Biochemist: The target is the head decoration protein of Segatella copri.

Target: MNQELKTTKKQIVFGEDSVIIQKWEGDIKGGRALDWTGVKDEVLYAGRVIVTDGKGTYKPLPIETDNYKALGTASDPLEHYKYAGVLYRSILNGEPAAIMTAGQVNKVAAKAANGADYPDAFLTAMPKIALVSDEDANKFDESDATMDKD

Starting binder: SSSSSSKKRKEERFRRIMREKYGYSEDDIDEFLEKLNKNFPKYAPNLSLKELFELFAYFIKKKRRQ

In silico complex, binder last:
């Protein structure tokens, strides 16, 4: 276990947590045990939105199809949950969650890992988390990104 | 009409553009797609072509050690 974490080369192999989390600027002190109830994922990847009841429970925000579940829906179990941050490192069930509250996330890498774009409500609630993209992509013509259409 | 067919056309266009217009080696393109699909198999196929460009730019930047 520890060898895998220690032999993971930062930014040498594409698809690692350092591709998703480009800069850390603040976190919740200490790891947190997550409530995995109802979670079908085998791995929670860095960049996953984490929510809290404000009473010590932390939970990965469910992703339904291609969207993060909304907070504040009446009679929903997460109705009164609030955004806490994003995972700083990918984890398995039972591993402590490092929860980032300020920093920079590669928007596309997080989507590739977690399956959803960040909701506007999350970005509004967590203004110290910035979504970034690689400026070097500007060398590619935007017209090349078009698939066949009318 | 399956999404698998659409995703294959997207990948083929990505490879063609990167190889023929931007001159990247087939080896770099293959490595990128292999690692992307290995590390994020569930949702990487859903990325748009523009999103693939952005991730590829990052991948190449890291390989060149700028």
């Amino acid at each position: 276990m520890n060898q895998e974490l220690k032999t993971t080369k930062k930014q040498i192999v594409f698809g690692e947590d350092s591709v998703i989390i480009q800069k850390w600027e603040g976190d919740i002190k200490g790891g947190r045990a997550l409530d995995w109830t109802g979670v079908k994922d085998e791995v929670l990847y860095a960049g996953r939105v984490i929510v809290t009841d404000g009473k010590g429970t932390y939970k990965p925000l469910p992703i339904e199809t291609d969207n993060y579940k909304a907070l504040g829906t009446a009679s929903d179990p997460l109705e009164h949950y609030k955004y806490a941050g994003v995972l700083y490192r990918s984890i398995l069930n039972g591993e402590p969650a490092a929860i980032m509250t300020a920093g920079q996330v590669n928007k596309v890498a997080a989507k590739a890992a977690n399956g959803a774009d960040y909701p506007d409500a999350f970005l509004t609630a967590m203004p110290k988390i910035a979504l970034v993209s690689d400026e070097d992509a500007n060398k590619f013509d935007e017209s090349d990104a078009t698939m066949d259409k009318d | 009409s399956s999404s698998s067919s659409s995703k294959k056309r997207k990948e083929e266009r990505f490879r063609r553009i990167m190889r023929e217009k931007y001159g990247y080696s087939e080896d770099d393109i293959d490595e990128f797609l292999e690692k992307l699909n290995k590390n994020f198999p569930k949702y990487a196929p859903n990325l748009s072509l523009k999103e693939l460009f952005e991730l590829f730019a990052y991948f190449i930047k890291k390989k060149r050690r700028q």

Every structure and binding verdict here comes from computation, not measurement.

Is the binder's F40→Y/A57→L mutant predicted to bind more strongly or more weakly than the start?

Structural biologist: More strongly, so it becomes the running best. Y40 keeps phenylalanine's contacts with target I20, A112 and A113, reaches Y45 and hydrogen-bonds to the E16 backbone. The larger L57 adds target D134 to its neighbours D136 and A137. Either swap could be responsible.

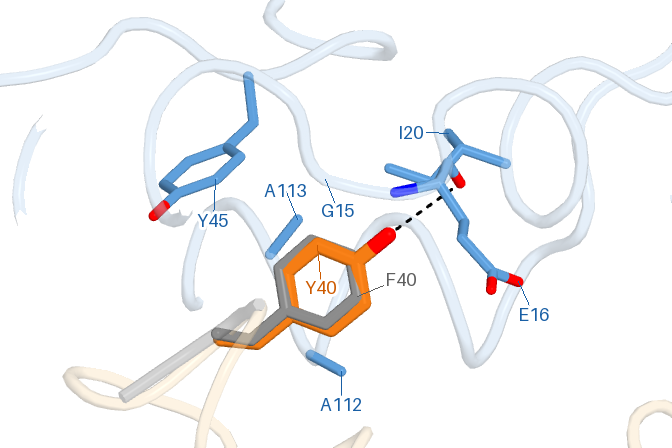
F40→Y by target E16, I20, Y45, A112 and A113, with the old side chain gray, the new orange and the target blue. The close-ups each come from a single predicted structure, whose polar contacts are dashed; only those that persist from model to model count as bonds in the text.

Biochemist: Is binding lost with Y40→R/E51→V/F53→V?

Structural biologist: Yes, predicted binding falls sharply, and the binder cannot be placed reliably. The swaps remove the ring against target I20, the salt bridge to target K111 and the ring against target F140. Any of these losses could matter.

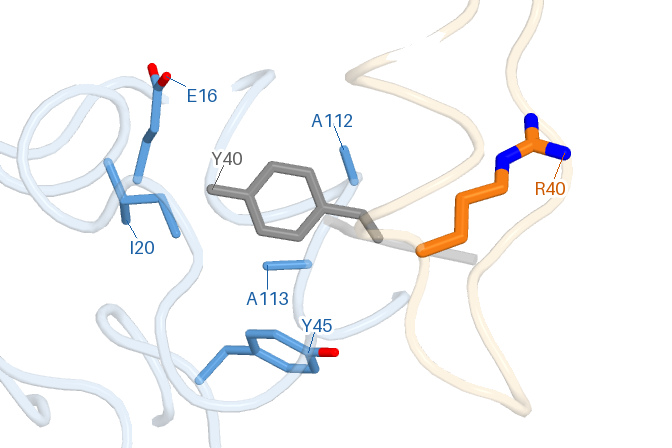
Y40→R, laid onto the earlier pose, by target E16, I20 and Y45.

Biochemist: Better, worse or a tie for L49→S/E54→L?

Structural biologist: Far worse, by prediction. S49 still touches target F140 and gains hydrogen bonds to D148. But leucine cannot reproduce E54's hydrogen bond to the target's D134 backbone, and loses contact with V108 and S133. That may outweigh the gain.

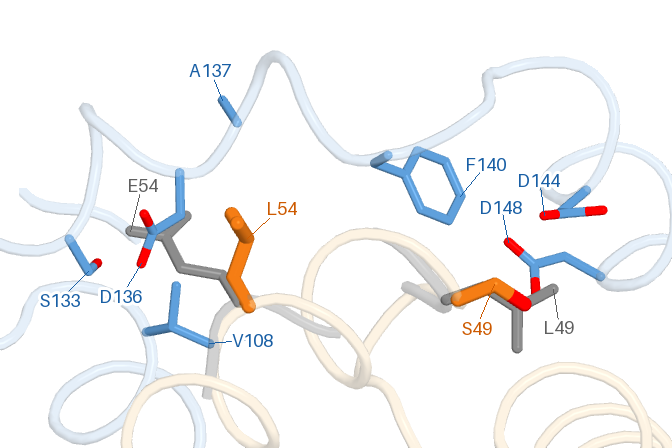
E54→L/L49→S by target V108, S133, F140 and D148.

Biochemist: What does K38→T/Y40→F/L47→W do to binding strength?

Structural biologist: Predicted strength drops steeply, leaving no trustworthy pose. K38 only grazed target I12, and F40 restores the starting residue. Tryptophan may be too bulky where L47 met target K111 and A112, but that is a guess.

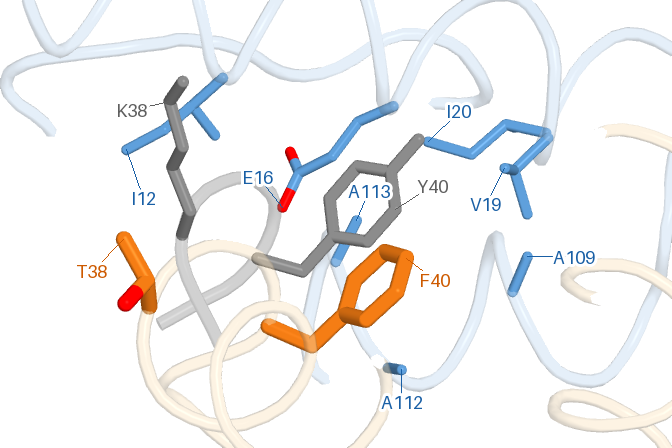
Y40→F/K38→T by target I12, I20 and A112.

Biochemist: Is E20→V/Y22→E bad news?

Structural biologist: It's neutral in the prediction, and the running best stays. V20 brushes target M147, while E22 gives up tyrosine's contact with target F140 and its hydrogen bond to the D141 backbone. Those seem dispensable here.

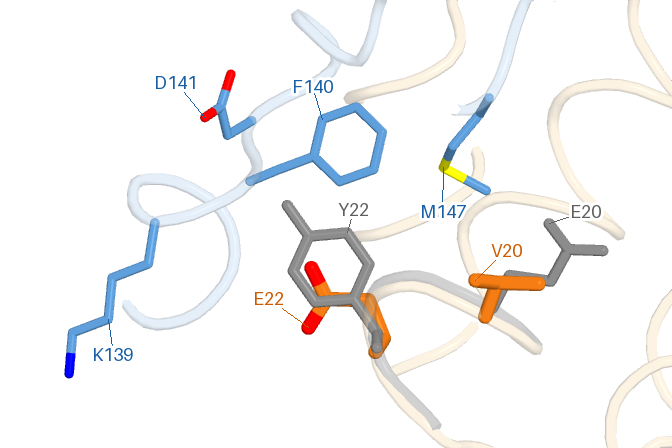
Y22→E/E20→V by target F140, D141 and M147.

Biochemist: Good or bad for binding: R9→A/K21→Q/K38→R?

Structural biologist: Neither, as modelled, so they aren't kept. Q21 trades lysine's salt bridge with target D141 for a hydrogen bond to T146, perhaps an even exchange. Binder positions 9 and 38 make little or no contact either way.

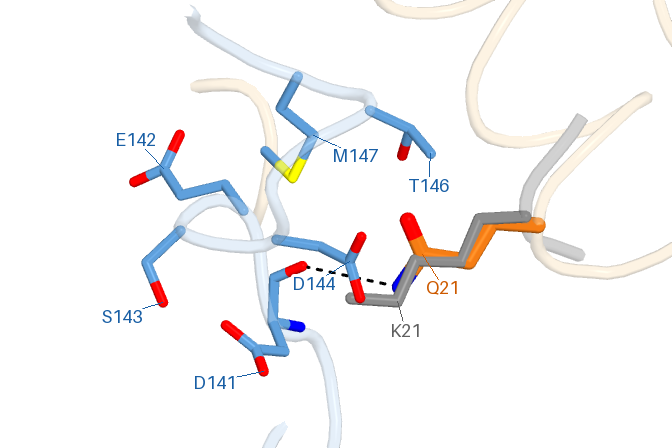
K21→Q by target D141, D144 and T146.

Biochemist: Is N46→K/F53→Y/K62→R stronger or weaker than the running best?

Structural biologist: Predicted stronger, and all three carry forward. Asparagine hardly reached target D66, whereas the longer, positive K46 forms a salt bridge with it. Y53 stays against target A137 and F140, and R62 hydrogen-bonds to the backbone of target S18, lysine's former partner. The salt bridge is a plausible cause, though it isn't isolated.

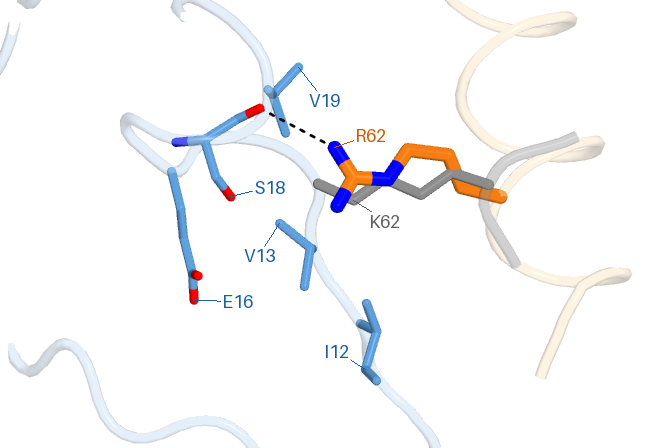
K62→R by target E16, S18 and V19.

Biochemist: Do we lose binding with Y58→F?

Structural biologist: No, predicted binding is preserved, and the running best is unchanged. Without its hydroxyl, the ring loses the hydrogen bond to target Q22 and shifts from V19 toward N106, S133 and D134. The new contacts may compensate.

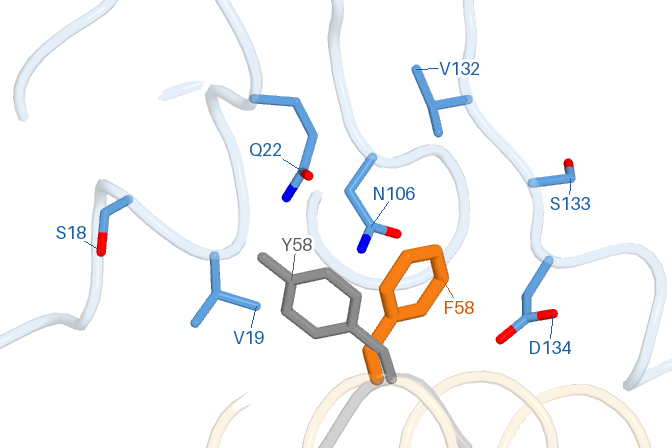
Y58→F by target V19, Q22, N106, S133 and D134.

Biochemist: How would you tag R13→N/E54→R/K61→N: better, worse or tie?

Structural biologist: Much worse in the prediction, with no dependable placement. R13 scarcely met the target, but R54 puts a long, positive side chain into glutamate's niche, and N61 lacks the charge for lysine's salt bridges to target D134 and D136. Both are suspects.

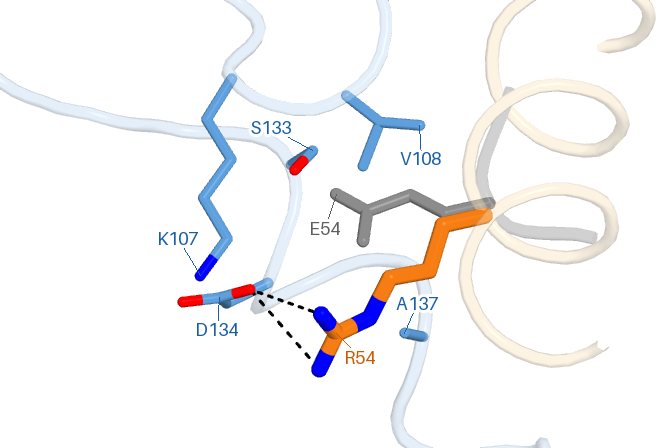
E54→R by target V108, S133, D134 and A137.

Biochemist: What is the impact of E54→A?

Structural biologist: Computed binding strength decreases. Alanine only skims target V108, S133, D134 and A137, where glutamate nestled, and the hydrogen bond to the D134 backbone goes. This lone swap shows E54 contributes, probably through both reach and hydrogen bonding, consistent with the leucine and arginine mutants.

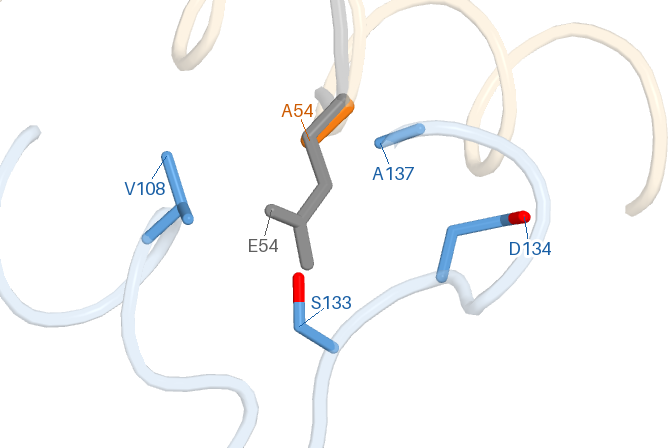
E54→A by target V108, S133, D134 and A137.

Biochemist: Does Y43→F/Q66→I spell trouble?

Structural biologist: Yes, predicted binding suffers. F43 lies against target N114 and G115 just as tyrosine did. However, I66 loses glutamine's hydrogen bond to the target's I12 backbone, and binder N39 lets go of target F14 and G15. Those losses may be the cost.

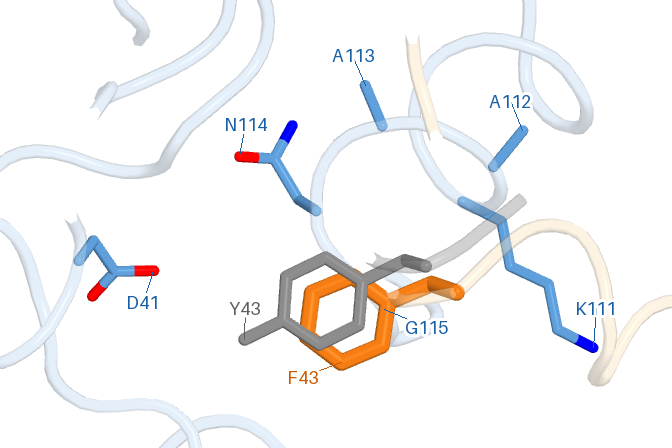
Y43→F by target D41, N114 and G115.

Biochemist: And I17→V/P41→V, good or bad?

Structural biologist: Bad, according to the prediction. Isoleucine rested on target F140 and M147, while the shorter valine just grazes F140. Neither residue at binder position 41 holds the target, but losing proline may loosen the loop, and neighbouring Y40 does lose contact with target G15's backbone and Y45.

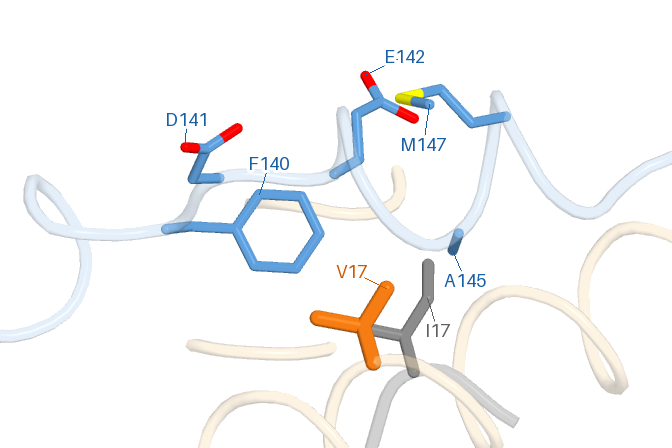
I17→V by target F140 and M147.

Biochemist: Stronger or weaker with L36→K/K50→R/Y58→R?

Structural biologist: Weaker, as modelled. K36 abandons leucine's hydrophobic contact with target F14. R50 stays on target F140 but drops the hydrogen bond to N138. R58 leaves target V19 and hydrogen-bonds to the S18 backbone instead of Q22. Reduced hydrophobic contact may explain it.

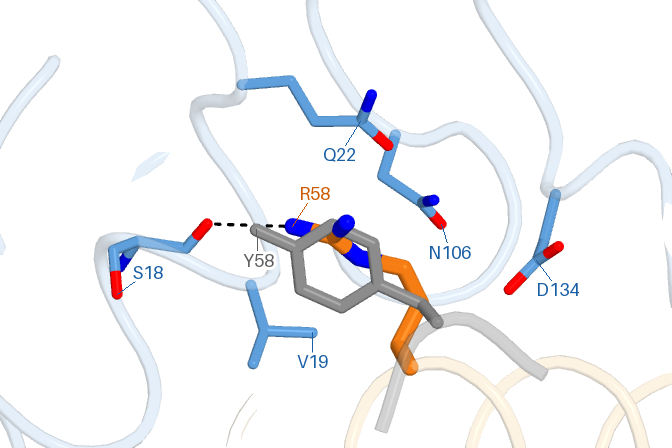
Y58→R by target S18, V19 and Q22.

Biochemist: Is binding lost with I17→R/K21→A/Y40→L?

Structural biologist: Yes, the predicted decline is large. R17 gains salt bridges to target D144 and D148, but A21 forfeits the one to D141. L40 keeps target Y45, A112 and A113 while losing G15 and I20. Since K21→Q was tolerated in an earlier combination, the missing ring is a reasonable suspect.

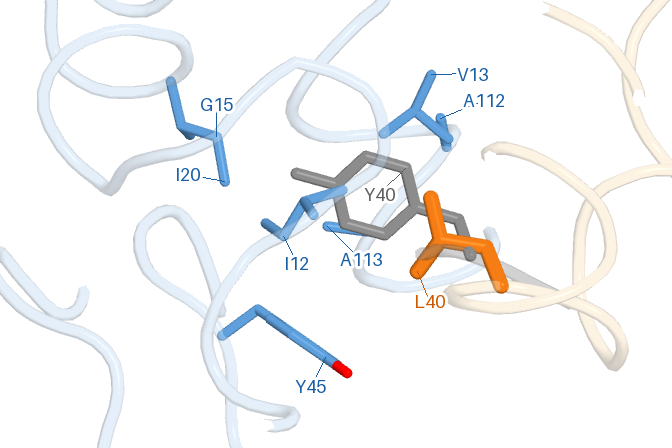
Y40→L by target G15, I20, Y45 and A112.

Biochemist: Better, worse or a tie for Y40→F alone?

Structural biologist: A predicted tie, so Y40 stays. Phenylalanine loses target Y45 and the hydrogen bond to G15's backbone, yet still covers I20, A112 and A113. The hydroxyl looks optional here, which suggests K38→T or L47→W drove that earlier steep drop.

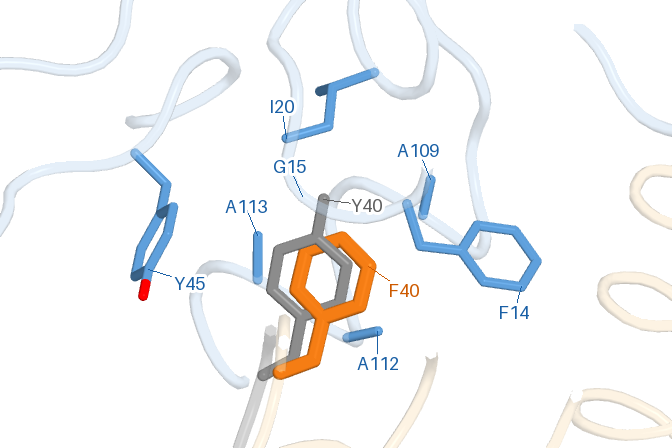
Y40→F by target G15, I20, Y45, A112 and A113.

Biochemist: How does Y43→N affect binding strength?

Structural biologist: Predicted strength increases, making this the running best. Asparagine keeps the contacts with target N114 and G115 and adds hydrogen bonds to the backbone of A113 and N114. A short amide probably suits this stretch of backbone better than a ring.

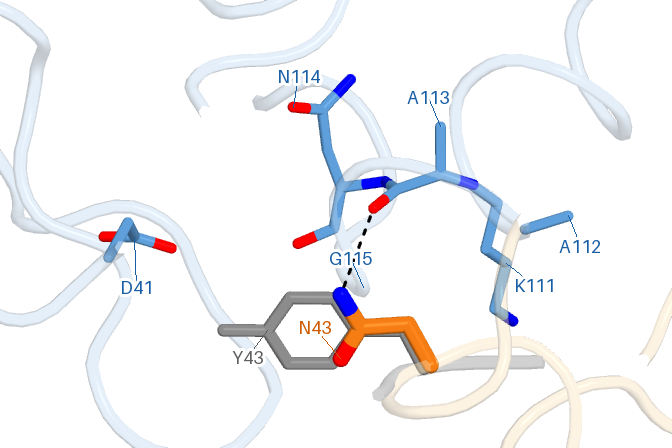
Y43→N by target A113, N114 and G115.

Biochemist: Which design is best overall?

Structural biologist: That one, carrying F40→Y/Y43→N/N46→K/F53→Y/A57→L/K62→R. It is predicted to bind far better than the start, with a confidently modelled interface.

Final binder: SSSSSSKKRKEERFRRIMREKYGYSEDDIDEFLEKLNKNYPKNAPKLSLKELYELFLYFIKRKRRQ

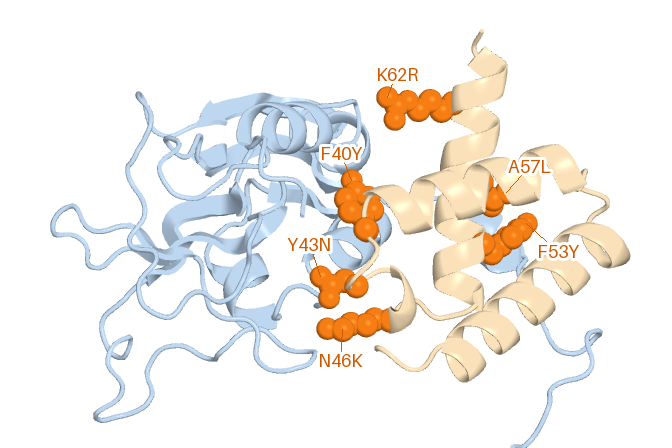
The final complex, with the target pale blue, the binder pale orange and side chains that differ from the start as orange spheres.

Biochemist: So what does this target want from a binder?

Structural biologist: Single swaps give the firmest guidance. The predictions favor glutamate at binder position 54, reaching target V108 and the D134 backbone, and asparagine at 43, hydrogen-bonding to the target's A113 and N114 backbone. Tyrosine or phenylalanine serves at 40, over target A112 and A113, and likewise at 58.

With less certainty, they favor hydrophobic or aromatic side chains at binder positions 17, 49 and 53 around target F140, and leucine at 47 beside target A112. Positive charges suit the acidic spots, with binder K46 at target D66 and K61 at D134 and D136, while binder E51 pairs with target K111.

They argue against shortening E54 and, from combined swaps only, against leucine or arginine at binder positions 40 and 54, or tryptophan at 47. They also discourage giving up close-fitting contacts for new polar ones, since several mutants gain salt bridges or hydrogen bonds and are still predicted to bind worse.